# Substitutions in a nanobody against a gammaproteobacterial transcriptional regulator

The target, a transcriptional regulator from Gammaproteobacteria (possibly a single domain of it): MISCHQHDYIEIACMLHLDVSLTYKNGEKISGIAQDTCYNAQREECIELKMNNTVSTIVLDHLASMQALTANPHFETVNF

The starting nanobody: QWQLVESGGGLVQAGGSLRLSCTASGFTFSDNIMGWYRQTAGNEREWVAFILTDGYTEYADSVKGRFTISRDNAKNTVYLQMNSLKPEDTAVYYCATGSLRHRRRGIYWGQGTPVTVSS

This is the structural model for those sequences.
């Protein structure tokens, strides 16, 4: 479950349109530019990630970590 | 519609203090991260401080120990207390907020309040 601080860093990443690498709990990775958060039909909170021509919707609860690929003063890695 | 209105800027001597205020309307203030950025001519906006939704604060290294961000959720207001001001703090200061919980994009900015620190 995402803590209050972890959620705020997701929001910061989206606000600043940071390039991030998301690591799933199973170890798979996906990267792109953080865009926004939303809720899916199952009422799960998701991050929208822009990759080339598409936007992917990724359930936050499936993630183990988010790594900033764009240098910034707020975080390098957020562990969930 | 969302509004952010900054106030408190002005001319001050080096070593002096100013307190900036930013009053927000049109959104649920307590659900939003609030922050301050600043910009000098010809440069990108530089982050100064954030205050998170639970009150936790972050500061840029260049202002730590001199600036204090705070919020009053009852007044929909975020403050920046700037002490021990230096000429390099001269900039236009912008109040900022994220809008993700309201499904809007990017950072919302006020119009800015100019601060000049003379040597």
């Amino acid at each position: 479950m995402i803590s209050c601080h972890q959620h705020d860093y997701i929001e910061i990443a989206c606000m600043l349109h940071l390039d991030v690498s998301l690591t799933y709990k199973n170890g798979e990775k996906i990267s792109g530019i953080a865009q926004d958060t939303c809720y899916n039909a199952q009422r799960e909170e998701c991050i929208e990630l822009k990759m080339n021509n598409t936007v992917s919707t990724i359930v936050l609860d499936h993630l183990a970590s988010m790594q900033a690929l764009t240098a910034n003063p707020h975080f390098e890695t957020v562990n969930f | 519609q969302w509004q952010l209105v900054e106030s408190g800027g002005g001319l001050v001597q080096a070593g002096g203090s100013l307190r900036l205020s930013c009053t927000a309307s049109g959104f649920t203030f307590s659900d939003n991260i609030m922050g301050w950025y600043r910009q000098t001519a010809g440069n990108e906006r530089e982050w100064v401080a954030f205050i998170l939704t639970d009150g936790y604060t972050e500061y840029a290294d260049s202002v730590k120990g001199r600036f204090t961000i705070s919020r009053d959720n009852a007044k929909n207001t975020v403050y920046l207390q700037m002490n021990s001001l230096k000429p390099e703090d001269t900039a236009v200061y912008y109040c900022a907020t994220g809008s993700l919980r309201h499904r809007r994009r990017g950072i919302y900015w006020g119009q800015g309040t100019p601060v000049t620190v003379s040597s």

The site on the target includes helical residues from Cys4 to Leu16, a strand from Gln35 to Thr37, and the loop residues His17, Pro73 and His74. All structures here, and all judgments of whether a substitution helps or harms binding, are computed rather than measured. Each step alters the parent sequence, meaning the best nanobody so far.

## Step 1: glycine in place of Arg101

Glycine in place of Arg101, in CDR3, is predicted to boost binding greatly. The starting nanobody has no reliable placement on the target, whereas this variant docks with the Gly101 backbone hydrogen-bonded to target Asp36. Arginine might seem the natural partner for an aspartate, but a small, flexible residue probably lets the main chain approach the strand. This becomes the parent sequence.

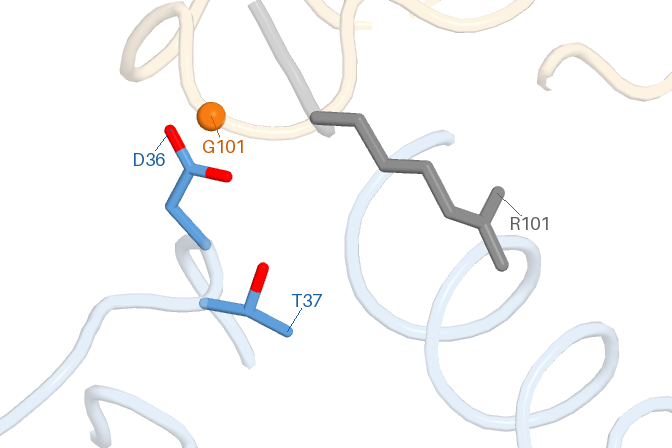
Glycine in place of Arg101 near target Asp36 and Thr37, with the old residue gray, the new orange and the target's blue. Here and below, any dashes link polar atoms that lie close in one sampled model; a bond that most other predictions lack is treated as absent in the text.

## Step 2: histidine in place of Ile33

With histidine in place of Ile33, in CDR1, predicted binding diminishes sharply. Ile33 rests against Asp8, Glu11 and Ile12 of the target helix, and the variant cannot be placed with confidence. A polar ring seems a poor match for a patch formed by isoleucine and the carbon stems of acidic side chains. Ile33 stays.

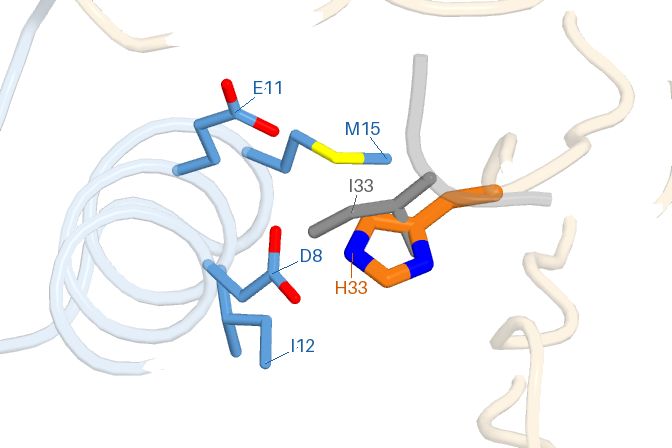
Histidine in place of Ile33, beside target Asp8, Glu11, Ile12 and Met15.

## Step 3: leucine in place of Ile33, serine in place of His102

Leucine in place of Ile33 and serine in place of CDR3's His102 are together predicted to diminish binding greatly. In the parent sequence Ile33 lies on the helix while His102 only grazes target Asp36; the variant has no dependable pose. Leucine's different branching may fit less well, though the effects cannot be separated. Neither is kept.

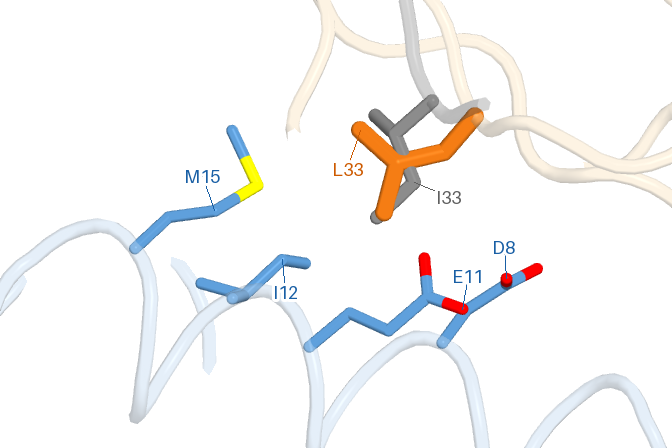
Leucine in place of Ile33, beside target Asp8, Glu11, Ile12 and Met15.

## Step 4: glycines in place of Leu100 and His102

Glycines in place of Leu100 and His102 diminish predicted binding. Leu100 lies against target His7, Glu11 and Thr37, whereas Gly100 just reaches Glu11; position 102 remains marginal. The nanobody shifts, and Ser99 and Gly106 form hydrogen bonds to the target strand while Gly101 loses its own. These gains apparently do not offset lost packing and a floppier CDR3, and the parent sequence stands.

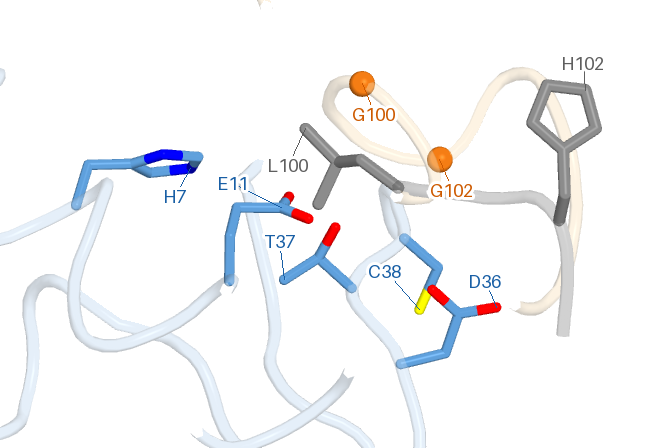
Glycines in place of Leu100 and His102, with target His7, Glu11, Asp36, Thr37 and Cys38.

## Step 5: tyrosine in place of Thr53, aspartate in place of Arg104

Binding is predicted to diminish steeply with tyrosine in place of Thr53 (CDR2) and aspartate in place of Arg104 (CDR3). Thr53 nestles against target Asp8, hydrogen-bonding through both backbone and side chain, while Arg104 skims target Asp36. No credible pose remains. Tyrosine may be too large for threonine's niche, and aspartate may be repelled by the acidic surface. Both are dropped.

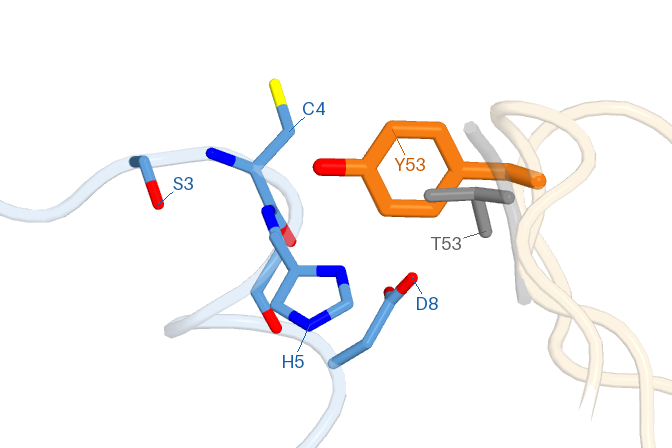
Tyrosine in place of Thr53, overlaid on the earlier pose near target Ser3, Cys4, His5 and Asp8.

## Step 6: histidines in place of Asp54 and Gly101

Histidines in place of Asp54 (CDR2) and Gly101 are predicted to diminish binding severely. Asp54 hydrogen-bonds to target His5 but sits near the like-charged target Asp8, so removing its charge could look attractive. Yet the variant finds no settled position. Losing that bond, restoring bulk at position 101, or both could be responsible. The parent sequence is retained.

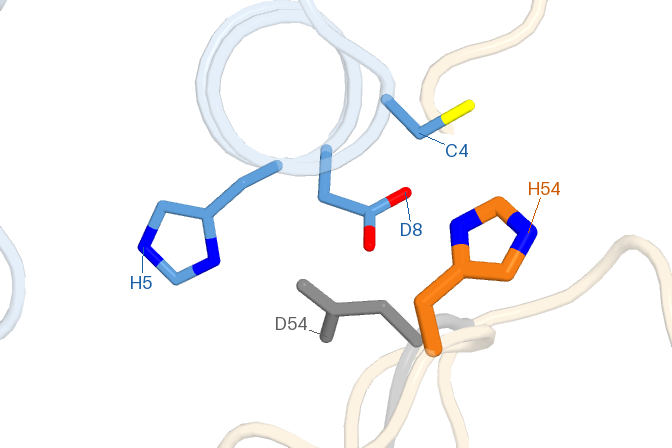
Histidine in place of Asp54, overlaid on the earlier pose near target Cys4, His5 and Asp8.

## Step 7: leucine in place of Tyr56, proline in place of Ile107

Leucine in place of Tyr56 (CDR2), with proline in place of Ile107 (CDR3), greatly diminishes computed binding. Tyr56's packing against target His5 gives way to a faint contact with Tyr9, and position 107 keeps target Met15 but loses Leu16. The nanobody moves, bringing its Trp47 and Phe50 onto target Leu16 while Ile33 leaves target Asp8 and the Gly101 hydrogen bond breaks. The missing ring and proline's constrained backbone may both contribute. Neither carries forward.

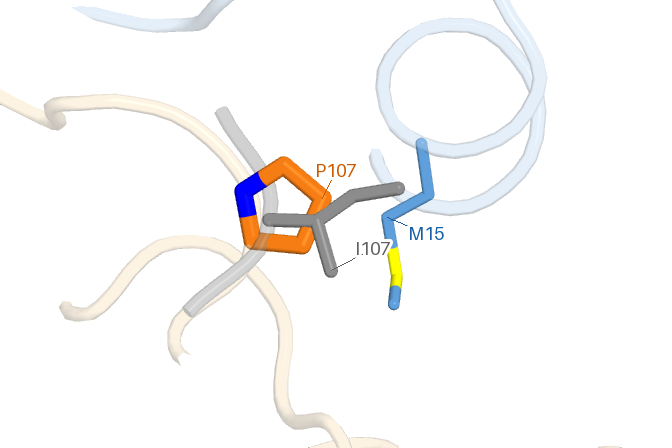
Proline in place of Ile107, beside target Met15.

## Step 8: proline in place of Asn32, glutamate in place of Ile33, asparagine in place of Leu52

Proline in place of Asn32, glutamate in place of Ile33 and asparagine in place of Leu52 are predicted to diminish binding drastically. CDR1's Asn32 hardly meets the target, but Ile33 and CDR2's Leu52 cover its helix, the latter at Asp8 and Tyr9. The variant has no trustworthy placement and is discarded. Plausibly, polar groups spoil this packing, and the new carboxylate repels target Asp8 and Glu11.

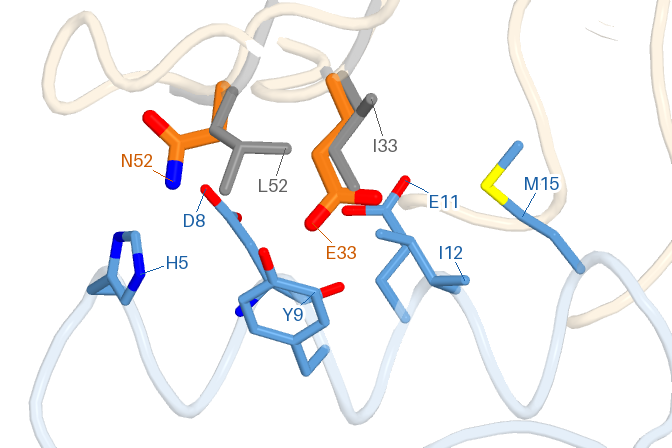
Glutamate in place of Ile33 and asparagine in place of Leu52, overlaid on the earlier pose near target Asp8, Tyr9, Glu11 and Ile12.

## Step 9: phenylalanines in place of Leu52 and Thr53

Phenylalanines in place of Leu52 and Thr53 strongly diminish expected binding. The original pair fits around target Asp8, with Leu52 also against Tyr9, and the aromatic pair yields no convincing complex. Phenylalanine lacks threonine's hydroxyl, and the rings probably crowd the helix, so hydrophobicity alone seems insufficient. Leu52 and Thr53 remain.

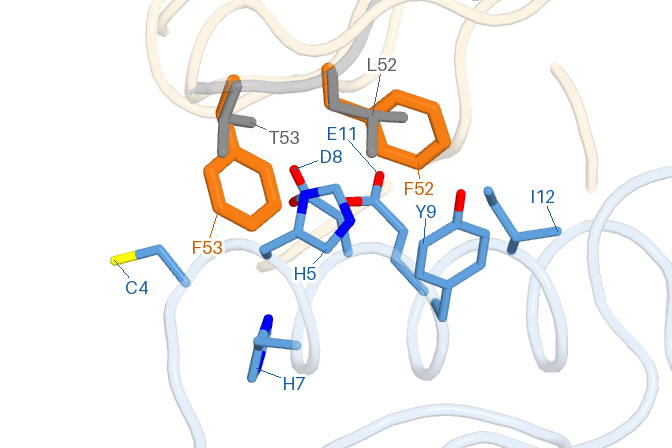
Phenylalanines in place of Leu52 and Thr53, overlaid on the earlier pose near target His5, Asp8, Tyr9 and Ile12.

## Step 10: glutamine in place of Tyr56

Glutamine in place of Tyr56 is predicted to diminish binding. Where tyrosine leans on target His5, glutamine only brushes His5 and Tyr9. The binder's Trp47 and Phe50 pick up target Leu16, and Leu52 picks up target Ile12, but the Gly101 hydrogen bond disappears. This single substitution suggests that a ring suits the target histidine better than a flexible amide. Tyr56 is kept.

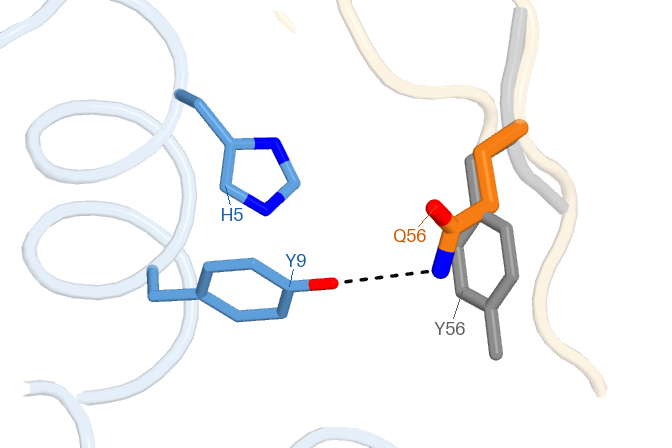
Glutamine in place of Tyr56, beside target His5 and Tyr9.

## Step 11: isoleucine in place of Asp31, leucine in place of Ile33

Modelled binding diminishes with isoleucine in place of Asp31 and leucine in place of Ile33, both in CDR1. Position 31 loses a glancing contact with target Glu11, and Leu33 keeps target Asp8 and Ile12 but trades Glu11 for Met15. In the shifted pose, Tyr37 reaches target Leu16 and Leu100 gains contacts with target Glu11 and Glu45, while the Gly101 bond is lost. Side-chain shape at 33 may matter, although leucine is again not tested alone. The pair is set aside.

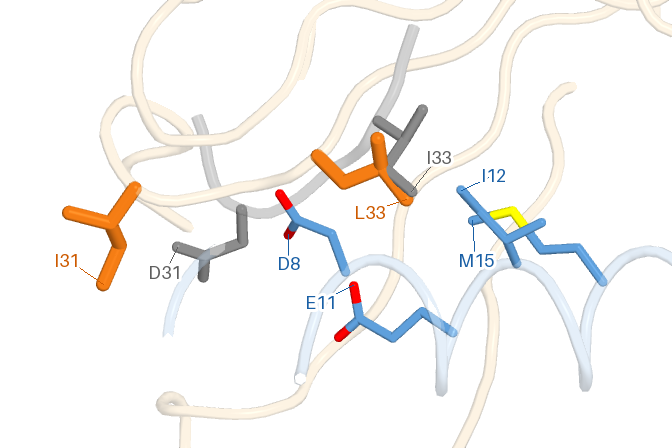
Leucine in place of Ile33 and isoleucine in place of Asp31, with target Asp8, Glu11, Ile12 and Met15.

## Step 12: glycine in place of Ser99, lysine in place of Leu100

Glycine in place of Ser99 and lysine in place of Leu100 are predicted to boost binding. Position 99 gives up a light touch on target Asp36, and Lys100 retains only target Glu11 among leucine's partners. Further along CDR3, Gly101 loses its hydrogen bond, but Arg105 gains a salt bridge to target Glu11 and a backbone hydrogen bond to target His17. Added flexibility and positive charge may help the loop settle on this acidic patch. The variant becomes the parent sequence.

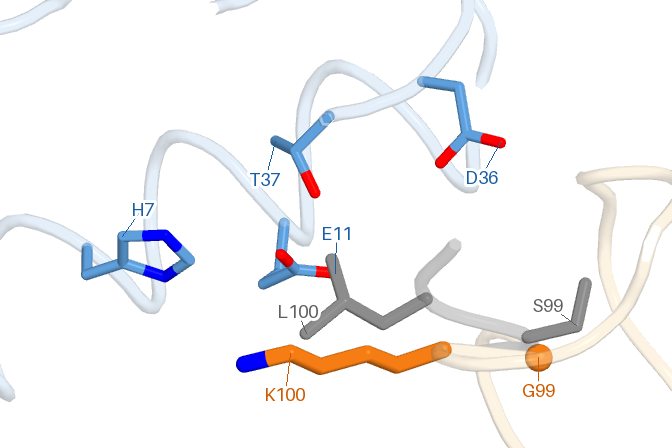
Lysine in place of Leu100 and glycine in place of Ser99, with target His7, Glu11, Asp36 and Thr37.

## Step 13: arginine in place of Leu52, leucine in place of Gly98

Arginine in place of Leu52, with leucine in place of CDR3's Gly98, is predicted to diminish binding by a wide margin. Position 52 abandons target Asp8 and Tyr9 and scarcely reaches His74, while Leu98 adds packing against target Glu11 and Met15. The displaced nanobody makes new contacts elsewhere, but Thr53 loses its backbone bond and packing with target Asp8, and Tyr56 leaves target His5. Loosening CDR2 seems to outweigh the gains, and the parent sequence stands.

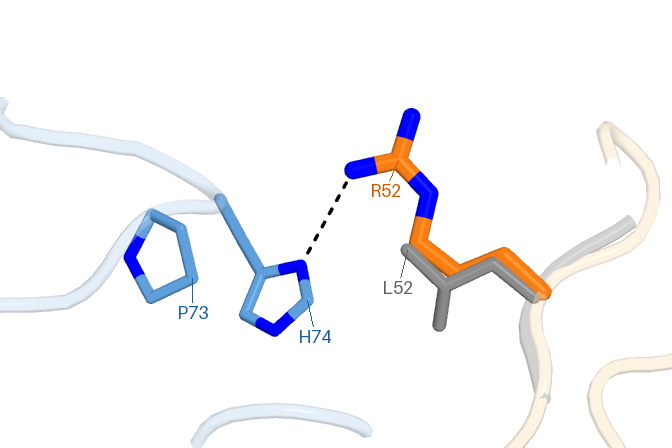
Arginine in place of Leu52, near target Pro73 and His74.

## Step 14: leucine in place of Ile33, asparagine in place of Glu58, leucine in place of Lys100

Leucines in place of Ile33 and Lys100, with asparagine in place of CDR2's Glu58, sharply diminish predicted binding. In the parent sequence, Ile33 meets target Asp8 and Ile12, Glu58 hydrogen-bonds to target Tyr9 and His74, and Lys100 lies along target Glu11. The variant cannot be docked reliably, so this step singles out no cause. None is adopted.

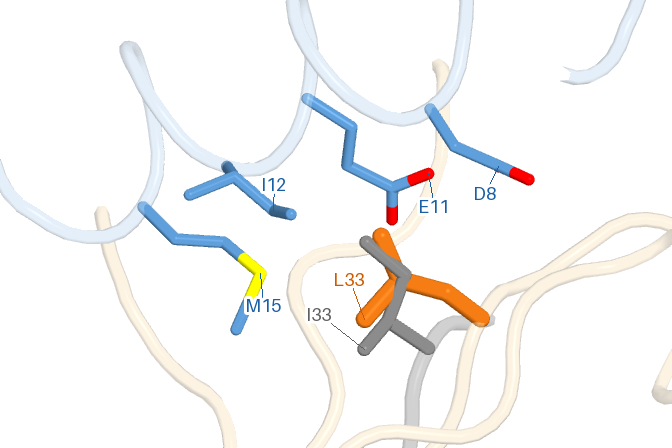
Leucine in place of Ile33, with target Asp8, Glu11, Ile12 and Met15.

## Step 15: asparagine in place of Glu58

On its own, asparagine in place of Glu58 is predicted to diminish binding greatly. The hydrogen bonds to target Tyr9 and His74 vanish, leaving a slight touch on His74. The shorter, neutral side chain presumably cannot bridge helix and loop, and this loss could suffice to explain step 14. Glu58 stays.

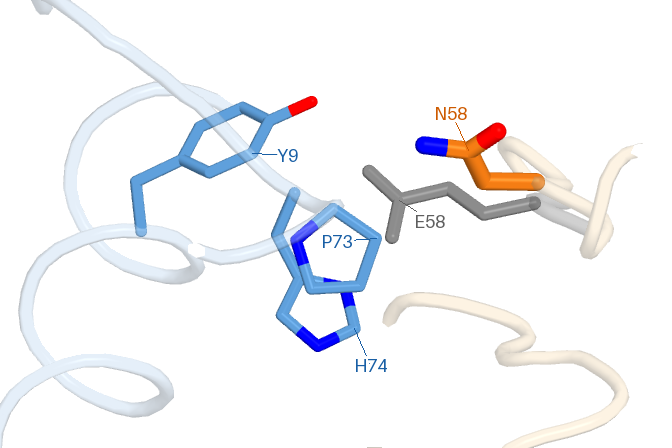
Asparagine in place of Glu58, beside target Tyr9, Pro73 and His74.

## Step 16: histidine in place of Asn32, glycines in place of Arg103 and Arg105

Histidine in place of Asn32, with glycines in place of Arg103 and Arg105, boosts predicted binding. Positions 32 and 103 make little or no contact before or after. Arg105's salt bridges to target Glu11 and Asp36 and its bond to His17 are lost, and Ile107 leaves target Leu16. In exchange, target Glu11 gains hydrogen bonds from the Gly99 and Lys100 backbones and packing from Ile33. A more pliable CDR3 may seat its main chain better, though the contacts alone do not explain why the trade pays. All three are kept.

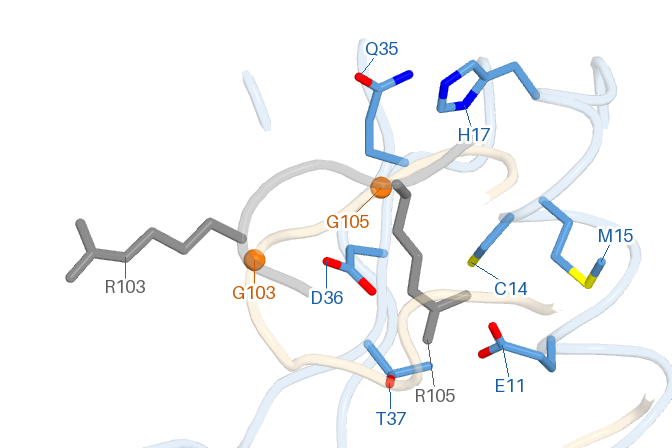
Glycines in place of Arg103 and Arg105, near target Glu11, His17, Gln35 and Asp36.

## The resulting design and what the target favors

The best design combines steps 1, 12 and 16 and is predicted to bind far better than the start: QWQLVESGGGLVQAGGSLRLSCTASGFTFSDHIMGWYRQTAGNEREWVAFILTDGYTEYADSVKGRFTISRDNAKNTVYLQMNSLKPEDTAVYYCATGGKGHGRGGIYWGQGTPVTVSS

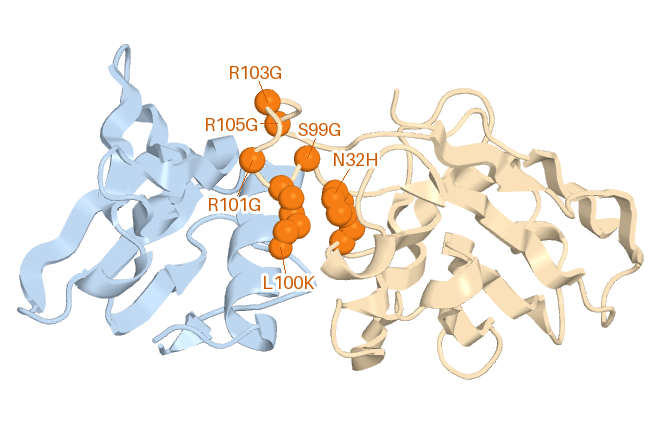
The whole complex, with the target pale blue, the nanobody pale orange and side chains that differ from the start as orange spheres.

Along the target helix, the predictions favor aliphatic side chains at binder positions 33 and 52, specifically isoleucine and leucine, and a small hydroxyl-bearing Thr53 against target Asp8. They favor an aromatic Tyr56 on target His5, alongside the hydrogen-bonding Asp54, and a long acidic Glu58 linking target Tyr9 and His74. The binder's Trp47 covers target Pro73 and His74, Phe50 covers target Ile12, Met15 and His74, and Ile107 meets target Met15, though none of these three is varied alone.

In CDR3, the predictions favor a glycine-rich loop that binds through its backbone, with Gly99 and Lys100 at target Glu11 and Gly101 again bonded to target Asp36. Only glycine at 101 is shown to help by itself. They disfavor bulk at 53 or 101, polar residues at 33, the larger or more polar replacements tried at 52, and asparagine at 58, with several of these lessons drawn from combined substitutions. Although the site is acidic, it does not appear to need arginine salt bridges, and new contacts do not compensate in these models for a loosened CDR2.